Engineer: The target is the sulfurtransferase TusA from Alphaproteobacteria: MSAILYDLRGLKCPLPVLKTRRKMSSLPKGALIRVETTDPLAGIDIPHFCSEDGHELIEAEKTEAGHRFLIRKG

The starting antibody Fv, numbered sequentially along each chain, is: VH: EVQLVQSGAEVKKPGSSVKVSCKASGYISDDGEISWVRQAPGQGLEWMGVIYALNGNINYAQKFQGRVTITADESTSTAYMELSSLRSEDTAVYYCARLEDNPYYSIYYWGQGTLVTVSS VL: NFMLTQPHSVSESPGKTVTISCTRSSGSIRNSFVQWYQQRPGSAPTTVIYEHDGRPSGVPDRFSGSIDSSSNSASLTISGLKTEDEADYYCQSDDTSLLSWVFGGGTKLTVL

Predicted complex (target, then binder):
Amino acid sequence: MSAILYDLRGLKCPLPVLKTRRKMSSLPKGALIRVETTDPLAGIDIPHFCSEDGHELIEAEKTEAGHRFLIRKG
Amino acid sequence: EVQLVQSGAEVKKPGSSVKVSCKASGYISDDGEISWVRQAPGQGLEWMGVIYALNGNINYAQKFQGRVTITADESTSTAYMELSSLRSEDTAVYYCARLEDNPYYSIYYWGQGTLVTVSS
Amino acid sequence: NFMLTQPHSVSESPGKTVTISCTRSSGSIRNSFVQWYQQRPGSAPTTVIYEHDGRPSGVPDRFSGSIDSSSNSASLTISGLKTEDEADYYCQSDDTSLLSWVFGGGTKLTVL
Repeated sequence: MSAILYDLRGLKCPLPVLKTRRKMSSLPKGALIRVETTDPLAGIDIPHFCSEDGHELIEAEKTEAGHRFLIRKG
Repeated sequence: EVQLVQSGAEVKKPGSSVKVSCKASGYISDDGEISWVRQAPGQGLEWMGVIYALNGNINYAQKFQGRVTITADESTSTAYMELSSLRSEDTAVYYCARLEDNPYYSIYYWGQGTLVTVSS
Repeated sequence: NFMLTQPHSVSESPGKTVTISCTRSSGSIRNSFVQWYQQRPGSAPTTVIYEHDGRPSGVPDRFSGSIDSSSNSASLTISGLKTEDEADYYCQSDDTSLLSWVFGGGTKLTVL
């Protein structure tokens, strides 16, 4: 039940969304992944990826350095 | 580093099947993504399919749909590719490629290749 | 649903620099990762560039990768060419709509 931690801080567009998509291709349905980013564009790109690929974006919060997302594999 | 060791060369008759194994050793990130790629003599690389062992998803190239079966046994870190109804044009070296993905890098490592010769 | 196009062959003298192109036919080159593989005669491919420009441990720093959105292509650049660099080079990317791989046709590098 614990989320997989996926630290993408310091990476710039397009890397955060590309790495998230690839990692999620290997995850079973219902798995949780917690993604951390610093690139401002990830605040737009990660939610959009979740919608496009049919994943549930459970949390999206702004942090001092960027964003943190909790995603459930659809 | 991940090392992939494939089963030995095989000589097959037309109409038969071949099953090639690909065993991973060393550190594995446990992503379970394994692709199979073949290369006919003098030709380029041709992707055959992928298995994502952690979720059981499989995708085959349309050319091989119906003739190829890819499986994995994560308890032994071994993937398998079986190609049925063999023809002479299936003569090729068959490779496995496994993703090692971690926070610092994401690298595909390749097996040494398995020569499958289809002749009468 | 796309192709990757590479030149069939390139050649250059030892010590010089060569660039091998990999042009994507549709959709942006930025839409998926590009890997580069080196294949010496009689050997299996090995990864020399991952994720556009990453270099695996043990690959000399004279190998570099890049992408260019304006030409919709990736490039493998090899500086300080050595005779041991003579090999076939393949680019590869993912087709995320088909969850499949796409290979370029391969480029034979000759070091004269």

Analyst: Every structure and outcome here is a computed prediction, with no binding measured.

Engineer: Would heavy L99->E be a gain or a loss for binding?

Analyst: A large predicted loss. Heavy L99, in CDR-H3, rests against target R22, and with glutamate the model cannot place the binder reliably. An acid might seem to suit arginine, but this spot probably needs nonpolar packing. The start remains the incumbent.

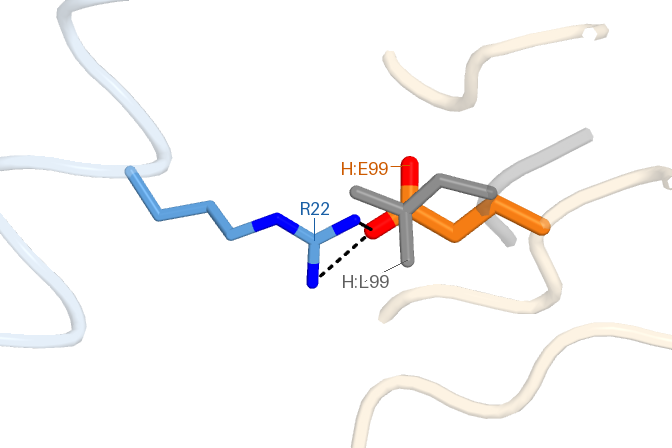
Heavy L99->E beside target R22, with the old side chain gray, the new one orange and target residues blue. In every panel, a dashed line is a polar contact in that particular model; the text follows the consensus of the predictions, so the two can differ.

Engineer: Heavy N55->S + Y104->K binds about as well as the incumbent: true or false?

Analyst: False; it is predicted to bind better and becomes the incumbent. Heavy S55, in CDR-H2, still touches target L27 and P28 but loses asparagine's backbone hydrogen bonds. Heavy K104 bonds to the backbone of target D7 and R9, where tyrosine has no steady contact, and heavy P103 gains contacts with target Y6 and K19. That CDR-H3 anchoring may outweigh the loss, though neither change is isolated.

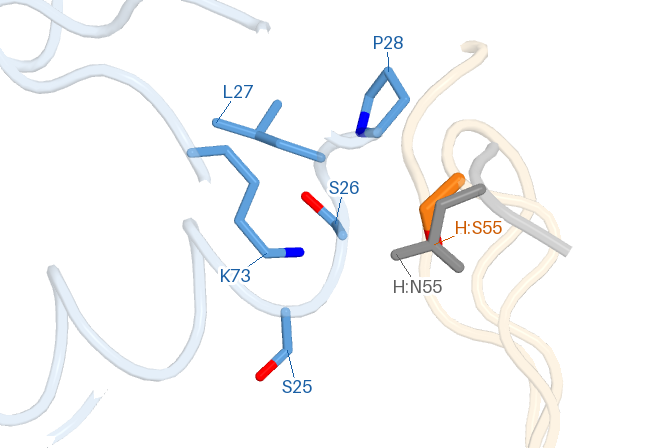
Heavy N55->S with target S25, S26, L27 and P28.

Engineer: Would heavy S55->L + D101->E be a step backward?

Analyst: No, the prediction is more like standing still, so the incumbent stays. Heavy E101 keeps aspartate's hydrogen bond to target Y6 and salt bridge with K23, as a slightly longer acid might. Heavy L55 touches target P28 but not L27, and gains and losses elsewhere seem to cancel.

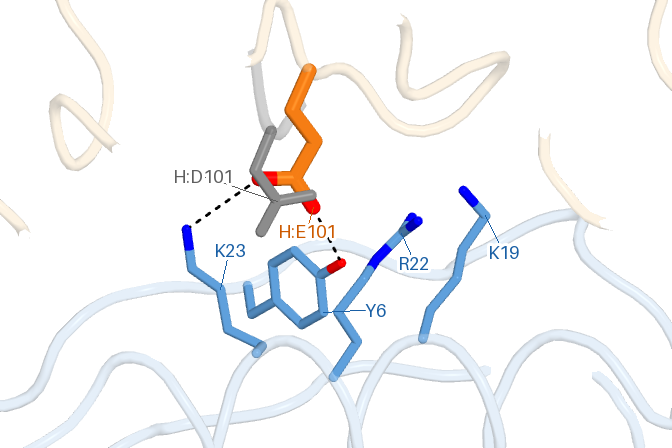
Heavy D101->E with target Y6, K19, R22 and K23.

Engineer: Does binding get worse or better with heavy N102->R + P103->S?

Analyst: Far better, the model predicts, and both changes carry forward. Heavy R102 has no steady contact, giving up a backbone bond to target K19. Heavy S103 keeps proline's contacts with target Y6 and K19 and adds a hydrogen bond to the D7 backbone. Heavy K104 trades its own bond to that backbone for a salt bridge with target D7, while heavy D101 loses its bridge to target K23. Replacing rigid proline may let the loop settle, but the credit belongs to the pair.

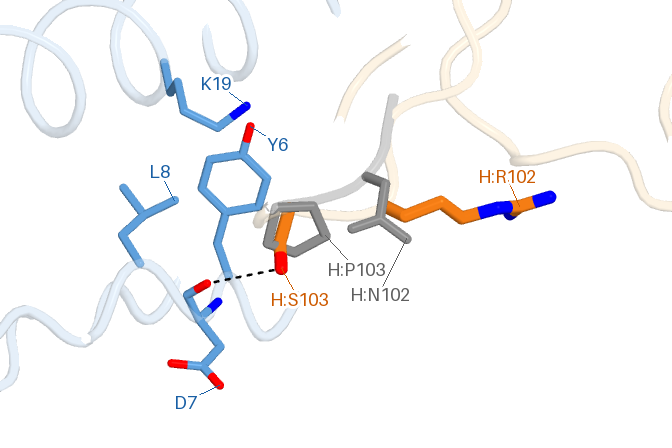
Heavy N102->R + P103->S with target Y6, D7, L8 and K19.

Engineer: Is light N31->G + T96->I a gain or a loss?

Analyst: Neither, as modelled, and the incumbent holds. Light 31 only grazes target L18 either way. In CDR-L3, light T96 lies against target R21 and R22, while isoleucine lies against L18 and R21, apparently an even trade.

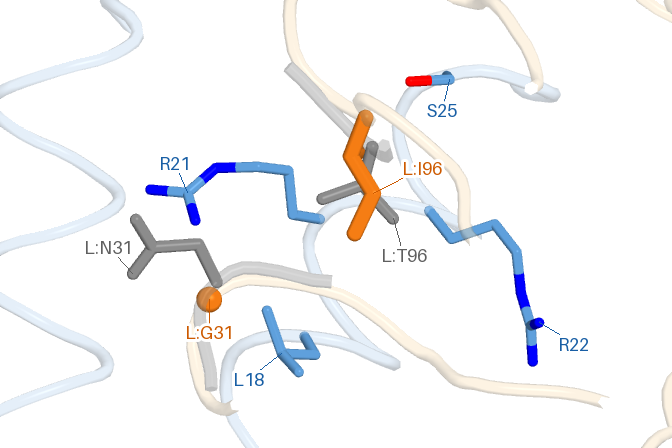
Light N31->G + T96->I with target L18, R21, R22 and S25.

Engineer: Heavy Y52->R + light S32->E roughly matches the incumbent: true or false?

Analyst: False; predicted binding is worse, so it is dropped. Heavy Y52 lies across target S25 and S26. Arginine keeps the S26 contact and hydrogen-bonds to S25, but heavy S55 and N57 lose their bonds to that residue's backbone. Light 32 still only brushes target L18. The ring may help seat CDR-H2, though either change could be responsible.

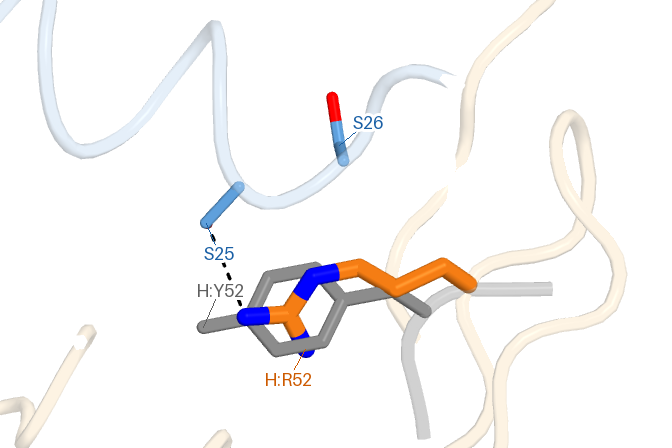
Heavy Y52->R with target S25 and S26.

Engineer: Would heavy S55->P + D101->E set the binder back?

Analyst: Yes, computed binding worsens sharply. Heavy S55 bonds to the target S25 backbone and touches S26 and L27; proline, which cannot donate a hydrogen bond, meets only P28. Heavy E101 keeps the bond to target Y6 and bridges to K23. Glutamate's earlier tolerance points to proline, although CDR-H3 now differs.

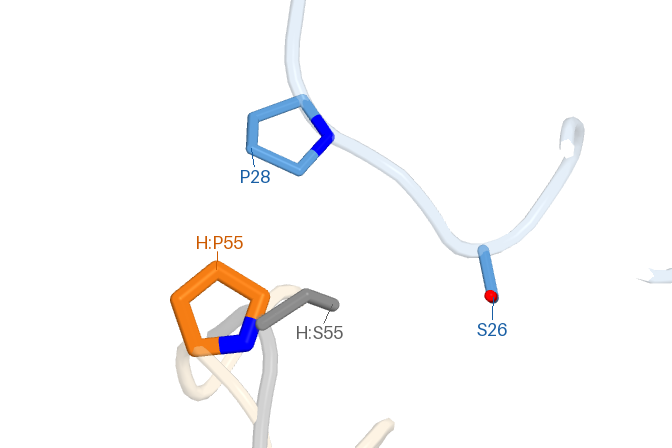
Heavy S55->P with target S26 and P28, the old binder overlaid on the new pose.

Engineer: Is binding worse or better with light E51->Y?

Analyst: Much worse, by prediction. Light E51, in CDR-L2, forms salt bridges with target K19 and R22. Tyrosine still touches and hydrogen-bonds to K19 but makes neither bridge. Since this change stands alone, it strongly suggests that the basic pair wants a negative charge here.

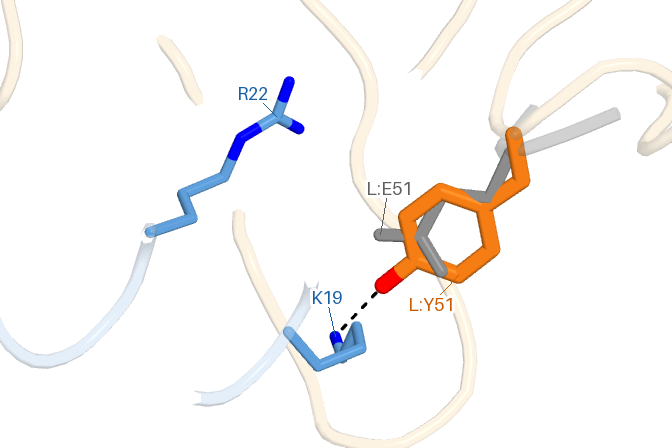
Light E51->Y with target K19 and R22.

Engineer: Would light D53->S bring a gain or a loss?

Analyst: Neither is expected, so aspartate stays. Neither side chain holds a steady contact with the target. Although close to light E51 in sequence, this acid seems dispensable.

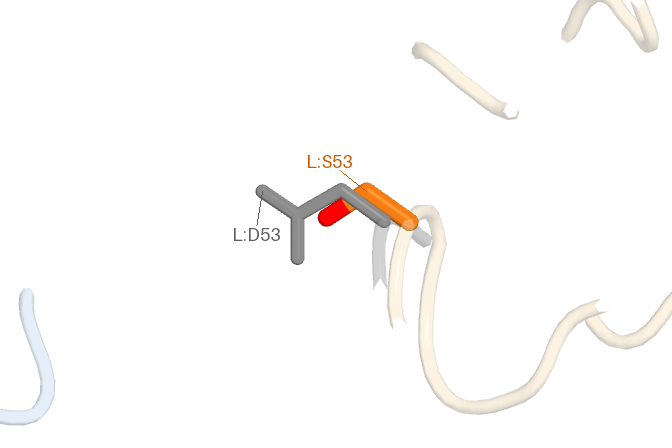
Light D53->S, with no target residue near enough to draw.

Engineer: Heavy Y52->F + light E51->L binds on a par with the incumbent: true or false?

Analyst: False; modelled binding is far worse. Phenylalanine preserves the ring's contacts with target S25 and S26, whereas leucine loses both salt bridges and hardly reaches target K19 and R22. Heavy D101 and Y108 pick up those two residues without rescuing the variant. The missing acid is the likelier cause.

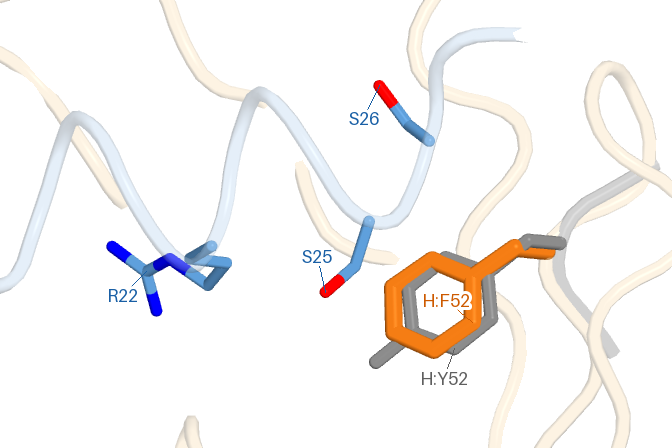
Heavy Y52->F with target R22, S25 and S26.

Engineer: Is heavy D101->Y + light S32->V a step backward?

Analyst: Yes, a long one in the prediction. In the incumbent, heavy D101 hydrogen-bonds to target Y6 and light S32 skims target L18. The variant has no dependable bound structure, so crowding by the bulky tyrosine is only a guess.

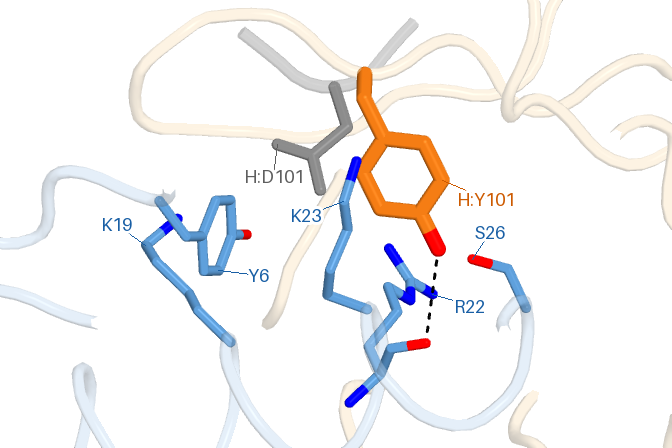
Heavy D101->Y with target Y6, K19, R22, K23 and S26.

Engineer: Does light S32->G make binding worse or better?

Analyst: Better, as computed, and this variant becomes the incumbent. Serine and glycine alike scarcely meet target L18, and light T96 loses its contact with target R22, so the contacts don't explain the gain. Glycine might allow CDR-L1 a more comfortable backbone shape.

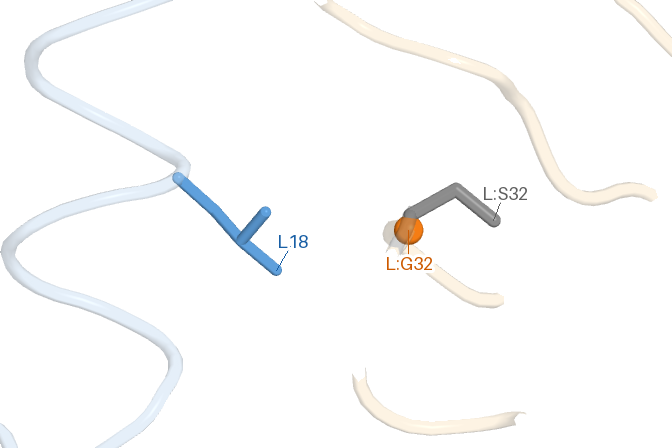
Light S32->G with target L18.

Engineer: Would heavy Y52->L + light F33->W be a gain or a loss?

Analyst: A large modelled loss. Leucine keeps tyrosine's contact with target S26 but not S25. Tryptophan covers target L15, L18, K19 and R22 just as phenylalanine does, yet heavy L99 and S106 lose hold of target R22. Removing one ring, enlarging the other, or both may disturb the fit along the helix.

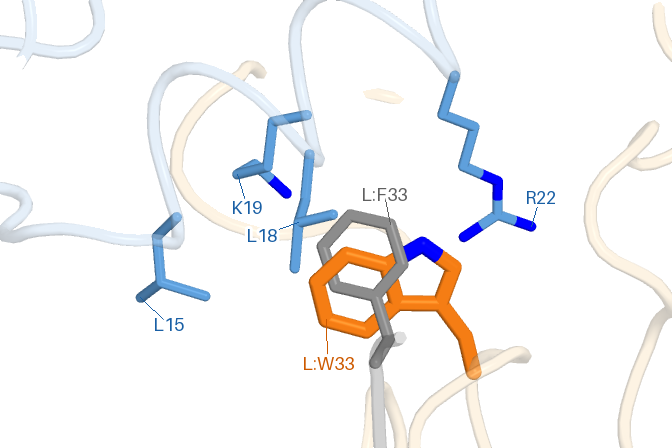
Light F33->W with target L15, L18, K19 and R22.

Engineer: Heavy Y108->E + light E51->S and the incumbent bind about equally: true or false?

Analyst: False; the variant is expected to bind far worse. Heavy 108 loses its faint touch on target R22. Light S51 gives up the bridges to target K19 and R22, and heavy S106 loses its hydrogen bonds to both. Heavy E33 and D101 form substitute bridges, but acids elsewhere apparently cannot stand in for light E51.

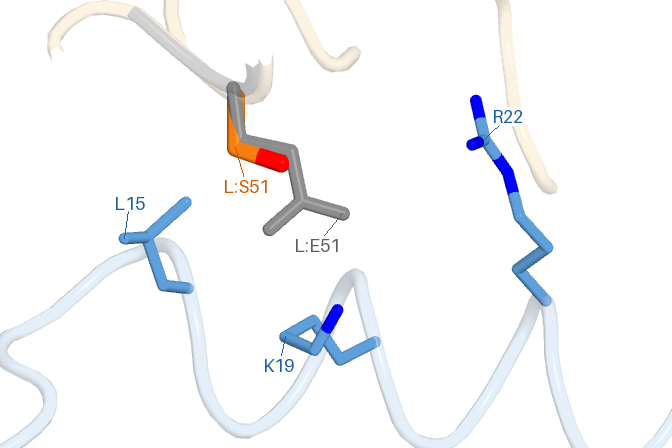
Light E51->S with target L15, K19 and R22.

Engineer: Would heavy N57->P + D101->T move the binder backward?

Analyst: Yes, predicted binding falls steeply, and no trustworthy pose emerges. The changes replace heavy N57, which bonds to the target S25 backbone, and heavy D101, which bonds to target Y6. Disturbing two loops' polar anchors may be too much, but their shares can't be separated.

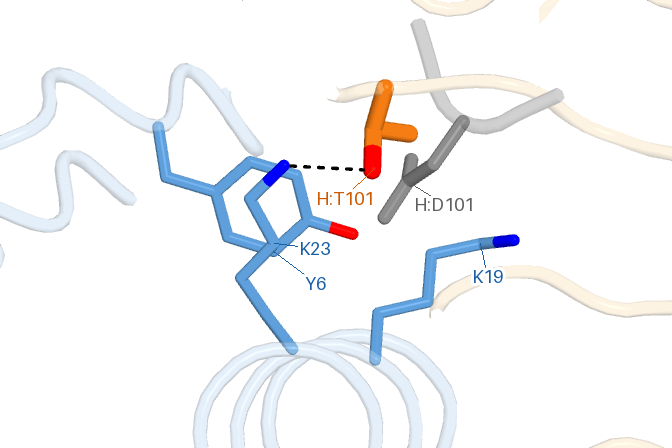
Heavy D101->T with target Y6, K19 and K23.

Engineer: Does binding get worse or better with heavy L99->V + light G32->R?

Analyst: Far worse, according to the model. The shorter valine loses leucine's steady contact with target R22. Where glycine merely grazes target L18, arginine puts a positive charge near target R21. Heavy Y52 and S55 also let go of target S25, while heavy D30 and D31 gain contacts. Lost packing and repulsion could both contribute.

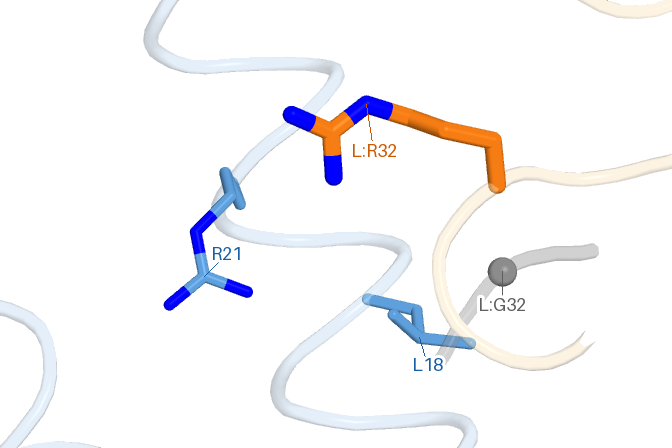
Light G32->R with target L18 and R21.

Engineer: Which design comes out best overall?

Analyst: The incumbent, carrying heavy N55->S + N102->R + P103->S + Y104->K and light S32->G, is predicted to bind far better than the start, with a confidently modelled interface. Its sequence is: VH: EVQLVQSGAEVKKPGSSVKVSCKASGYISDDGEISWVRQAPGQGLEWMGVIYALSGNINYAQKFQGRVTITADESTSTAYMELSSLRSEDTAVYYCARLEDRSKYSIYYWGQGTLVTVSS VL: NFMLTQPHSVSESPGKTVTISCTRSSGSIRNGFVQWYQQRPGSAPTTVIYEHDGRPSGVPDRFSGSIDSSSNSASLTISGLKTEDEADYYCQSDDTSLLSWVFGGGTKLTVL

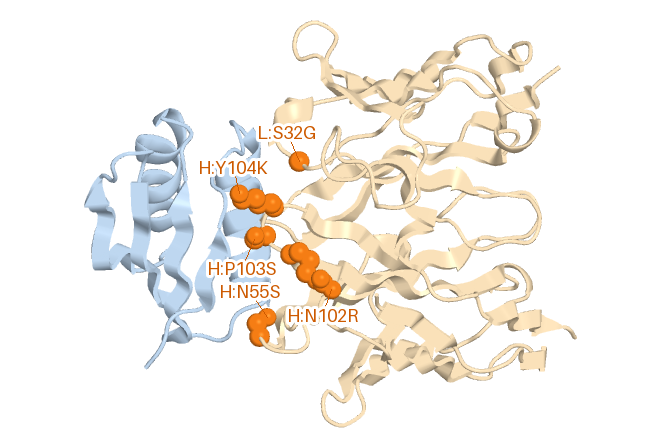
The whole final complex, with the target pale blue, the binder pale orange and side chains that differ from the start as orange spheres.

Engineer: What does this target want from a binder?

Analyst: The predictions favor an acid at light 51 facing target K19 and R22; every variant without it fares far worse. Around that pair they favor nonpolar packing, with heavy L99 on target R22 and light F33 along the helix, plus hydrogen bonds from heavy S106.

Against target Y6, D7 and R9, they favor a polar CDR-H3: an acid at heavy 101, serine at 103 and lysine at 104. Near target S25 and S26, they favor an aromatic ring at heavy 52 and small hydrogen-bond donors at heavy 55 and 57. Most of these preferences rest on paired changes, whereas glycine at light 32 helps on its own.

They argue against proline at heavy 55 or 57, a charged or shorter side chain at heavy 99, and a positive charge beside target R21.